Student: The target is a small CPxCG-related zinc finger protein from Sporichthya: MIEPESRAEPAPVKVTCPDCGHVRVAPTDLRLVVVEAPGSSFYVFLCPGCEKRVRREVTKDVAGALLARRVPAVRSVGGG

The starting binder is a nanobody: QVQLVESGGGLVQAGGSLRLSCAASGYTSSIRDMGWFRQAPGKEREGVAAMLLRIGEPLYADSVKGRFTISRDKGKNTVYLQMDSLKPEDTATYYCAANTGGYDYNDFDQWGQGTQVTVSS

Predicted starting complex, target first:
Amino acid sequence: MIEPESRAEPAPVKVTCPDCGHVRVAPTDLRLVVVEAPGSSFYVFLCPGCEKRVRREVTKDVAGALLARRVPAVRSVGGG
Amino acid sequence: QVQLVESGGGLVQAGGSLRLSCAASGYTSSIRDMGWFRQAPGKEREGVAAMLLRIGEPLYADSVKGRFTISRDKGKNTVYLQMDSLKPEDTATYYCAANTGGYDYNDFDQWGQGTQVTVSS
């Protein structure tokens, strides 16, 4: 009889900080802001290397991939 | 359960300022985001501003950028909306809202009763 295993923490996501270069963050440490066209979606995080807030625009394909990685999302408030 | 209580609404002349407050109580450890929405008569409710609490990142509707500022008290579950350069078009009932969902939920699911803001010309 096989018991279900506990779900492991989601794998880290590689993201880019302008000051630190590529850094890895847990999906729960990212926030995806979904913007309806014609605007662009973006993600935000606190860089683990320099502690600055980082905002990066992403394509719809990248936003979809982040959603599939269970990055928490919120719809943008108005316009954009 | 989370309870949200707004305050600070009122009547103000165009060009004036108001500051709204929203205090959260109850199971506040579940709150991921807090924000402000508004609804004018005959219109759909629209987002105004939100604070992504873990990151400290504010979000604004285009119509209020540069005029409104969302902030929070450190260590408290209270957010504020500073509204400057108010226009008659800002007249609405303003609602505080909180997002308490899990990883798969992105909607604001807790709502206050609202506070009226009226901007006279």
């Amino acid at each position: 009889m096989i018991e279900p295993e506990s779900r492991a923490e989601p794998a880290p996501v590689k993201v880019t900080c302008p000051d630190c270069g590529h850094v890895r963050v847990a999906p729960t440490d990212l926030r995806l802001v979904v913007v309806e066209a014609p605007g662009s979606s973006f993600y935000v995080f606190l860089c683990p290397g320099c502690e600055k807030r980082v905002r990066r625009e992403v394509t719809k394909d990248v936003a979809g991939a982040l959603l599939a990685r269970r990055v928490p999302a919120v719809r943008s408030v108005g316009g954009g | 359960q989370v309870q949200l209580v707004e305050s600070g609404g009122g009547l103000v002349q165009a060009g004036g300022s108001l500051r709204l407050s929203c205090a959260a109580s109850g199971y506040t450890s579940s709150i991921r985001d807090m924000g402000w929405f508004r609804q004018a008569p005959g219109k759909e409710r629209e987002g105004v501003a939100a604070m992504l609490l873990r990151i400290g990142e504010p979000l604004y509707a285009d119509s209020v950028k540069g005029r409104f500022t969302i902030s929070r008290d450190k260590g408290k579950n209270t957010v504020y909306l500073q509204m400057d350069s108010l226009k008659p078009e800002d007249t609405a009932t303003y609602y505080c809202a909180a997002n308490t969902g899990g990883y798969d939920y992105n909607d604001f699911d807790q709502w206050g009763q609202g506070t009226q803001v009226t901007v006279s010309s």

Where do they meet?

Tutor: Numbering each chain sequentially, the binder's CDR2 lies on target strands carrying Val33, Phe42, Val44 and Phe45, flanked by Arg31, Arg53 and Arg55. CDR3 reaches the target's Thr28 and the stretch from Pro72 to Arg75. All structures and binding effects here are computed, not measured.

Student: The binder's Leu59, in CDR2, rests on the target's Val33 and Phe42. How does L59Y change binding?

Tutor: It is predicted to erode binding, so Leu59 stays. The mutant has no reliable placement on the target. Tyrosine may be too bulky or polar for this hydrophobic spot.

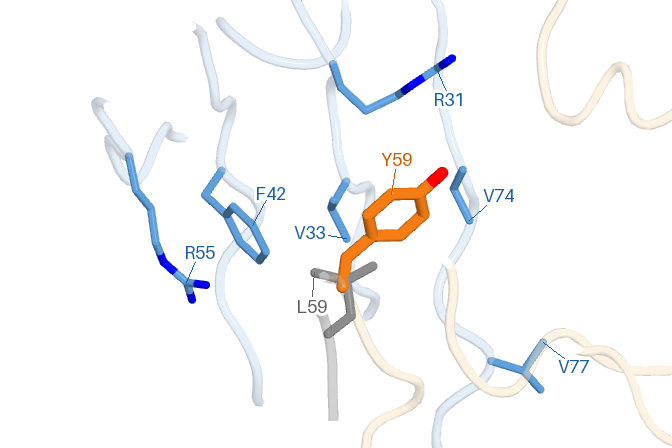
L59Y near target Val33 and Phe42, with the old side chain gray, the new one orange and target residues blue. Dashes in these pictures mark polar contacts in a single prediction; the discussion ignores those that don't recur across predictions.

Student: Glu57, in CDR2, touches the target's Val44 and forms salt bridges with Arg53 and Arg55. What is the expected effect of E57L?

Tutor: It is expected to diminish binding, and we keep Glu57. Again no trustworthy pose emerges. Leucine offers the arginines neither a charge nor a hydrogen bond, which may be the trouble.

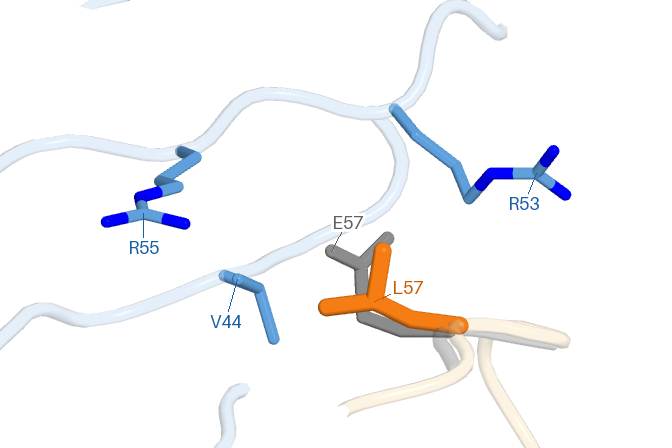
E57L with target Val44, Arg53 and Arg55.

Student: Ile55, in CDR2, contacts the target's Val44, Phe45 and Arg53. Suppose I say I55W would impair recognition. True?

Tutor: Not true; recognition is predicted to improve, and this mutant becomes the baseline. Trp55 retains Val44 and Phe45, reaches Leu30 and Arg31, and hydrogen-bonds to the target backbone at Asp29. The broad ring plausibly covers more of the strand surface.

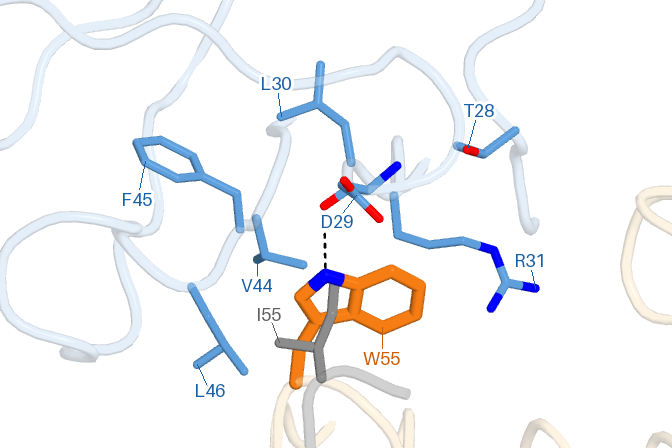
I55W among target Asp29, Leu30, Arg31, Val44 and Phe45.

Student: Leu52, in CDR2, leans on the target's Arg31, while Asn106, in CDR3, only grazes its Val74 and Arg75. What happens with L52E/N106Q?

Tutor: Predicted binding deteriorates sharply, so neither swap is kept. There is no dependable pose to interpret. Glutamate beside an arginine sounds attractive, but burying a charge can be costly. Either swap, or both, could be responsible.

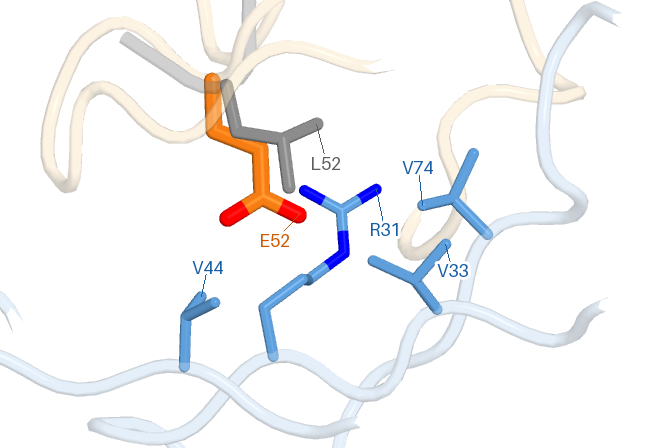
L52E, overlaid on the baseline pose, with target Arg31, Val33, Val44 and Val74.

Student: Glu57 now lies against the target's Phe42 and Val44 and still pairs with Arg53 and Arg55. Asp104, in CDR3, just brushes the target's Ala73. Does E57Y/D104G favour binding or disfavour it?

Tutor: The prediction favours it, and both swaps enter the baseline. Tyr57 lies against all four of those residues and hydrogen-bonds to Arg55, which leucine's side chain cannot do. Gly104 and Asn106 form backbone hydrogen bonds with Ala73, and the binder's Tyr103 reaches the target's Arg70. Glycine may let the loop settle closer, but we cannot divide the credit between the swaps.

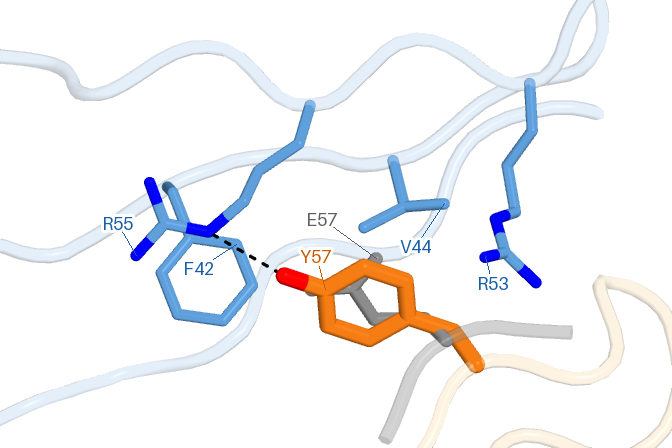
E57Y with target Phe42, Val44, Arg53 and Arg55.

Student: Tyr103, in CDR3, touches the target's Pro10, Thr28, Arg70 and Pro72. Briefly, how does Y103M change binding?

Tutor: It leaves predicted binding about as is, and the baseline keeps tyrosine. Met103 holds Thr28 and Arg70 but loses both prolines, so those proline contacts seem dispensable.

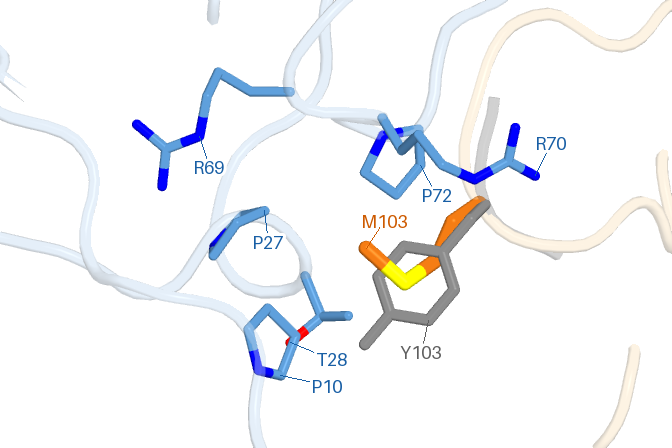
Y103M near target Pro10, Thr28, Arg70 and Pro72.

Student: From the same Tyr103, with the same neighbours, what should I expect of Y103F?

Tutor: It is expected to diminish binding, so it is dropped. Phe103 finds no lasting contact, and the binder's Gly104 and Tyr105 lose their hydrogen bonds to the target's Ala73 and Arg75. The missing hydroxyl cannot be the whole story, since methionine lacks it too. The contacts leave that difference unexplained.

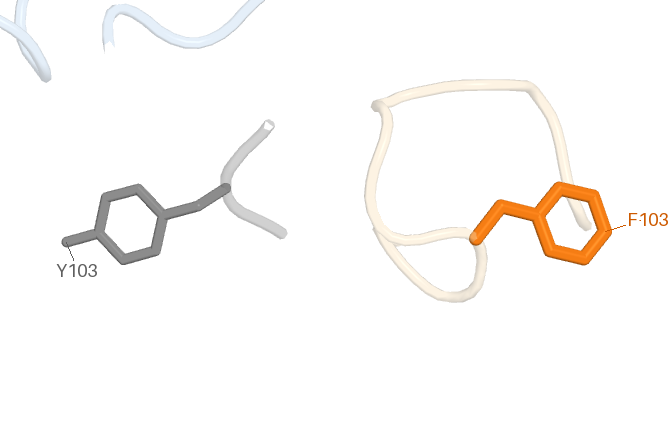
Y103F, with the old binder overlaid on the new pose and no target residue near enough to draw.

Student: Asp107, in CDR3, makes a salt bridge with the target's Arg75. Is it true that D107H would impair recognition?

Tutor: True, recognition is predicted to suffer, and Asp107 remains. His107 has no stable partner, and the binder's Gly104, Tyr105 and Asn106 all lose hydrogen bonds to the target. The charge pair probably anchors this stretch of the loop.

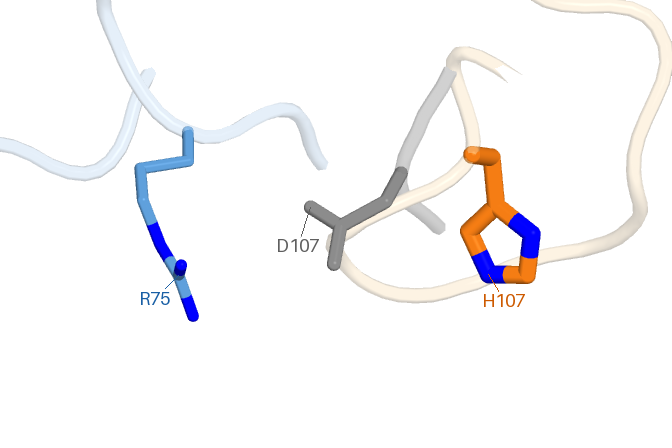
D107H beside target Arg75.

Student: Trp55 covers the target's Leu30, Arg31, Val44 and Phe45, and its backbone bonds to Arg53. What happens when the binder carries W55V?

Tutor: Modelled binding stays roughly level, and Trp55 is retained. Valine touches only Val44 and Phe45. Given tryptophan's earlier gain over isoleucine, size alone is a poor explanation. Its extra reach may matter less with Tyr57 and Gly104 present.

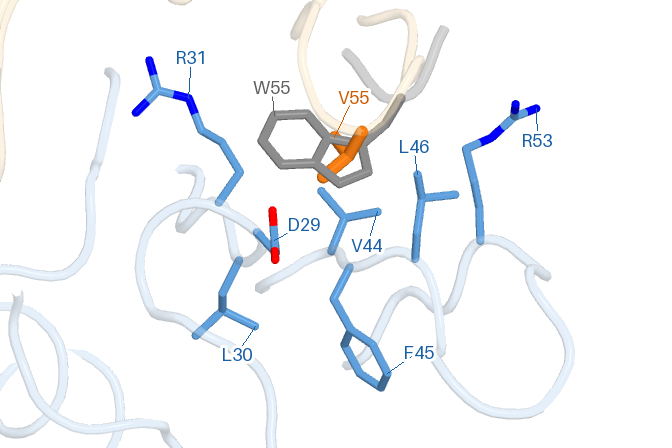
W55V among target Leu30, Arg31, Val44, Phe45 and Arg53.

Student: The binder's Arg32, in CDR1, makes only glancing contact with the target's Arg31. Does R32K favour binding or disfavour it?

Tutor: Neither, the prediction suggests, so the baseline stands. Lys32 is just as marginal and keeps the positive charge, so probably little changes for the target.

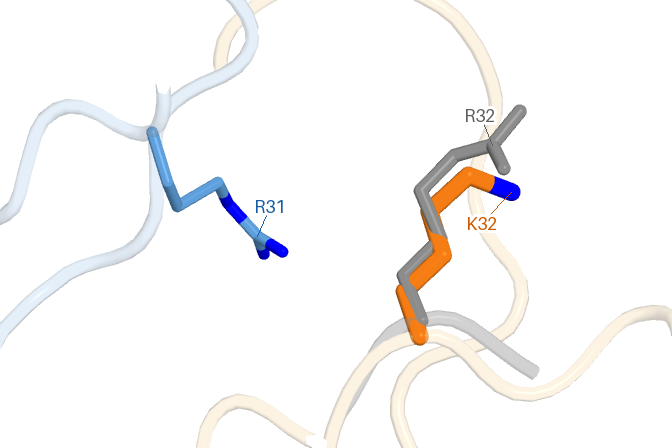
R32K beside target Arg31.

Student: Tyr105, in CDR3, sits against the target's Val34, Ala73, Val74 and Arg75, with a hydrogen bond to Arg75. What does Y105T do to binding?

Tutor: It erodes predicted binding and is set aside. Thr105 reaches only Ala73 and Val74, and the binder's Asn106 loses its backbone bond to Ala73. Threonine seems too small for this largely hydrophobic patch.

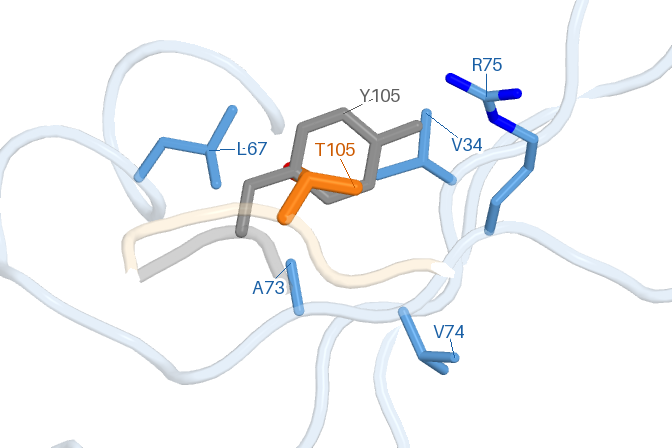
Y105T with target Val34, Leu67, Ala73, Val74 and Arg75.

Student: Arg54, in CDR2, forms a salt bridge with the target's Asp29 and a hydrogen bond to the backbone of Thr28. In short, what is expected of R54G?

Tutor: It is expected to diminish binding, so arginine stays. Gly54 makes no persistent contact. The likely cost is losing both polar links to that target loop, perhaps along with some rigidity in CDR2.

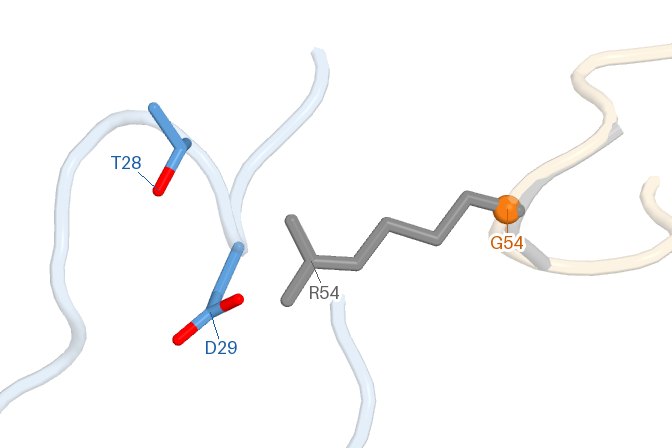
R54G near target Thr28 and Asp29.

Student: Back to Tyr105, on the target's Val34 and Ala73 to Arg75, and hydrogen-bonded to that arginine. Y105F would impair recognition: true?

Tutor: Not true; predicted recognition improves, making this the new baseline. Phe105 gives up the hydrogen bond but keeps the packing and adds the target's helical Leu67. The binder's Tyr103 also gains Pro27 and a hydrogen bond to Glu9 on the target. The patch apparently prefers a wholly nonpolar ring.

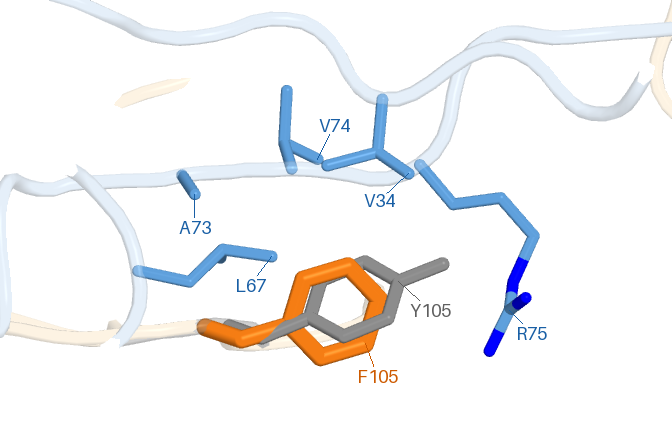
Y105F with target Val34, Leu67, Ala73, Val74 and Arg75.

Student: Asp33, in CDR1, makes a salt bridge with the target's Arg31. What happens to binding with D33V?

Tutor: Binding probably deteriorates, going by the prediction, and Asp33 is kept. The new valine touches the target's Val74, but that seems a poor trade for leaving Arg31 without its charged partner.

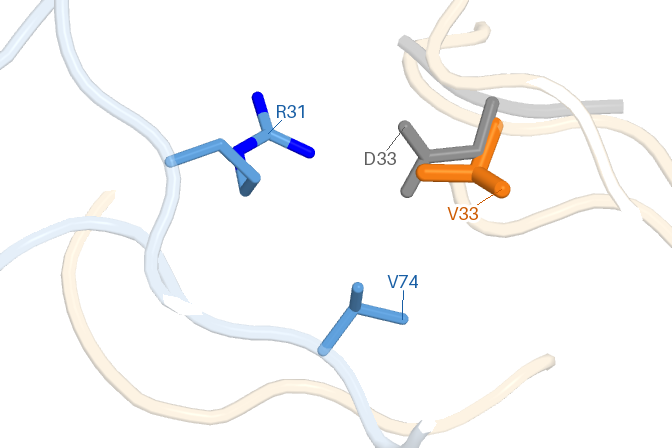
D33V with target Arg31 and Val74.

Student: Arg54 still holds the target's Thr28 and Asp29, and Phe105 rests on Val34, Leu67 and Ala73 to Arg75. Does R54L/F105Y favour binding or disfavour it?

Tutor: The prediction strongly disfavours it, and the baseline is unchanged. Leu54 touches Asp29 and Leu30 without the polar links, and the binder's Trp55 loses Asp29, Leu30 and Arg31. Tyr105 keeps the ring's contacts and regains the bond to Arg75. Both swaps may contribute, since removing Arg54 and having tyrosine at 105 each fare worse separately.

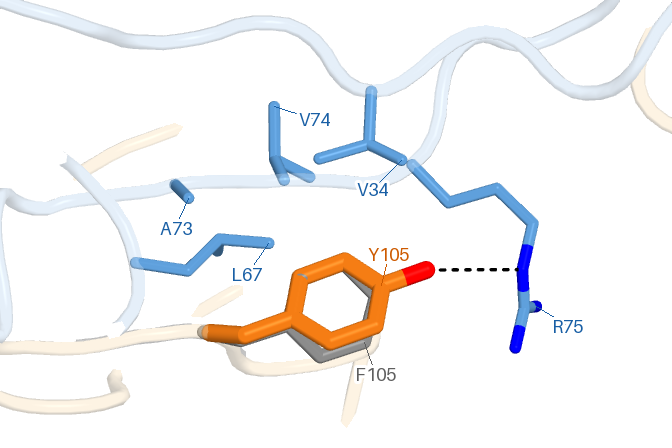
The F105Y swap of R54L/F105Y, with target Val34, Leu67, Ala73, Val74 and Arg75.

Student: With Phe105 on that same target patch, from Val34 and Leu67 to Arg75, how does F105Q change binding?

Tutor: It is predicted to erode binding severely, so Phe105 stays. Gln105 touches only Ala73. The binder's Tyr103 loses its bond to Glu9, and Trp55 loses some contacts too. As with threonine, a polar side chain without a ring seems unable to fill the patch.

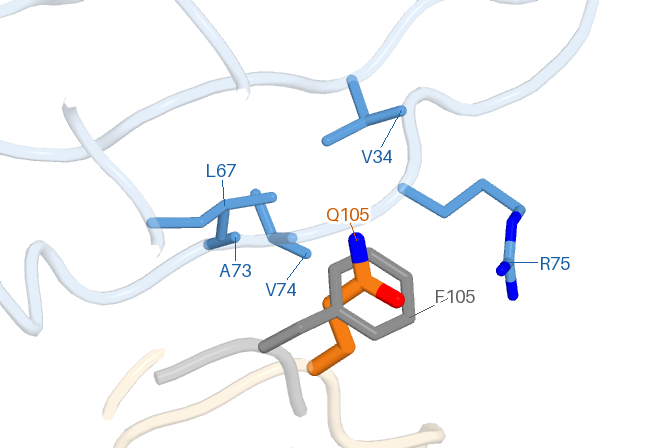
F105Q with target Val34, Leu67, Ala73, Val74 and Arg75.

Student: Which design comes out best overall?

Tutor: The one carrying I55W/E57Y/D104G/Y105F. Its predicted binding is far better than the start's, and its interface is modelled with confidence: QVQLVESGGGLVQAGGSLRLSCAASGYTSSIRDMGWFRQAPGKEREGVAAMLLRWGYPLYADSVKGRFTISRDKGKNTVYLQMDSLKPEDTATYYCAANTGGYGFNDFDQWGQGTQVTVSS

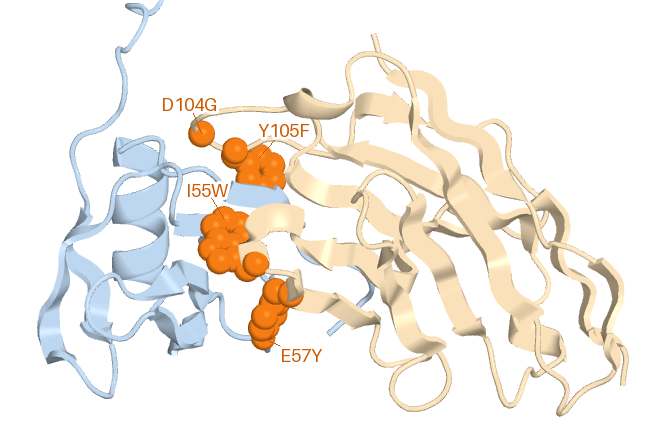
The final complex, with the target pale blue, the binder pale orange and the changed side chains as orange spheres.

Student: So what does this target want from a binder?

Tutor: The predictions favour hydrophobic packing bordered by charge pairs. In CDR2, they favour Leu59 on the target's Val33 and Phe42, and Tyr57 across Val44, Arg53 and Arg55. Trp55 covers Val44 and Phe45, though valine serves about as well there. In CDR3, they favour a nonpolar ring, Phe105, against the target's Val34, Leu67 and Val74. Gly104 lies backbone to backbone with Ala73, although its benefit is seen only together with Tyr57.

Three salt bridges appear worth keeping: binder Asp33 to target Arg31, Arg54 to Asp29, and Asp107 to Arg75. Position 32 tolerates lysine, and 103 tolerates methionine.

The predictions argue against breaking those bridges, or placing threonine or glutamine at 105, leucine at 57, tyrosine at 59 or phenylalanine at 103. They also disfavour combining L52E with N106Q.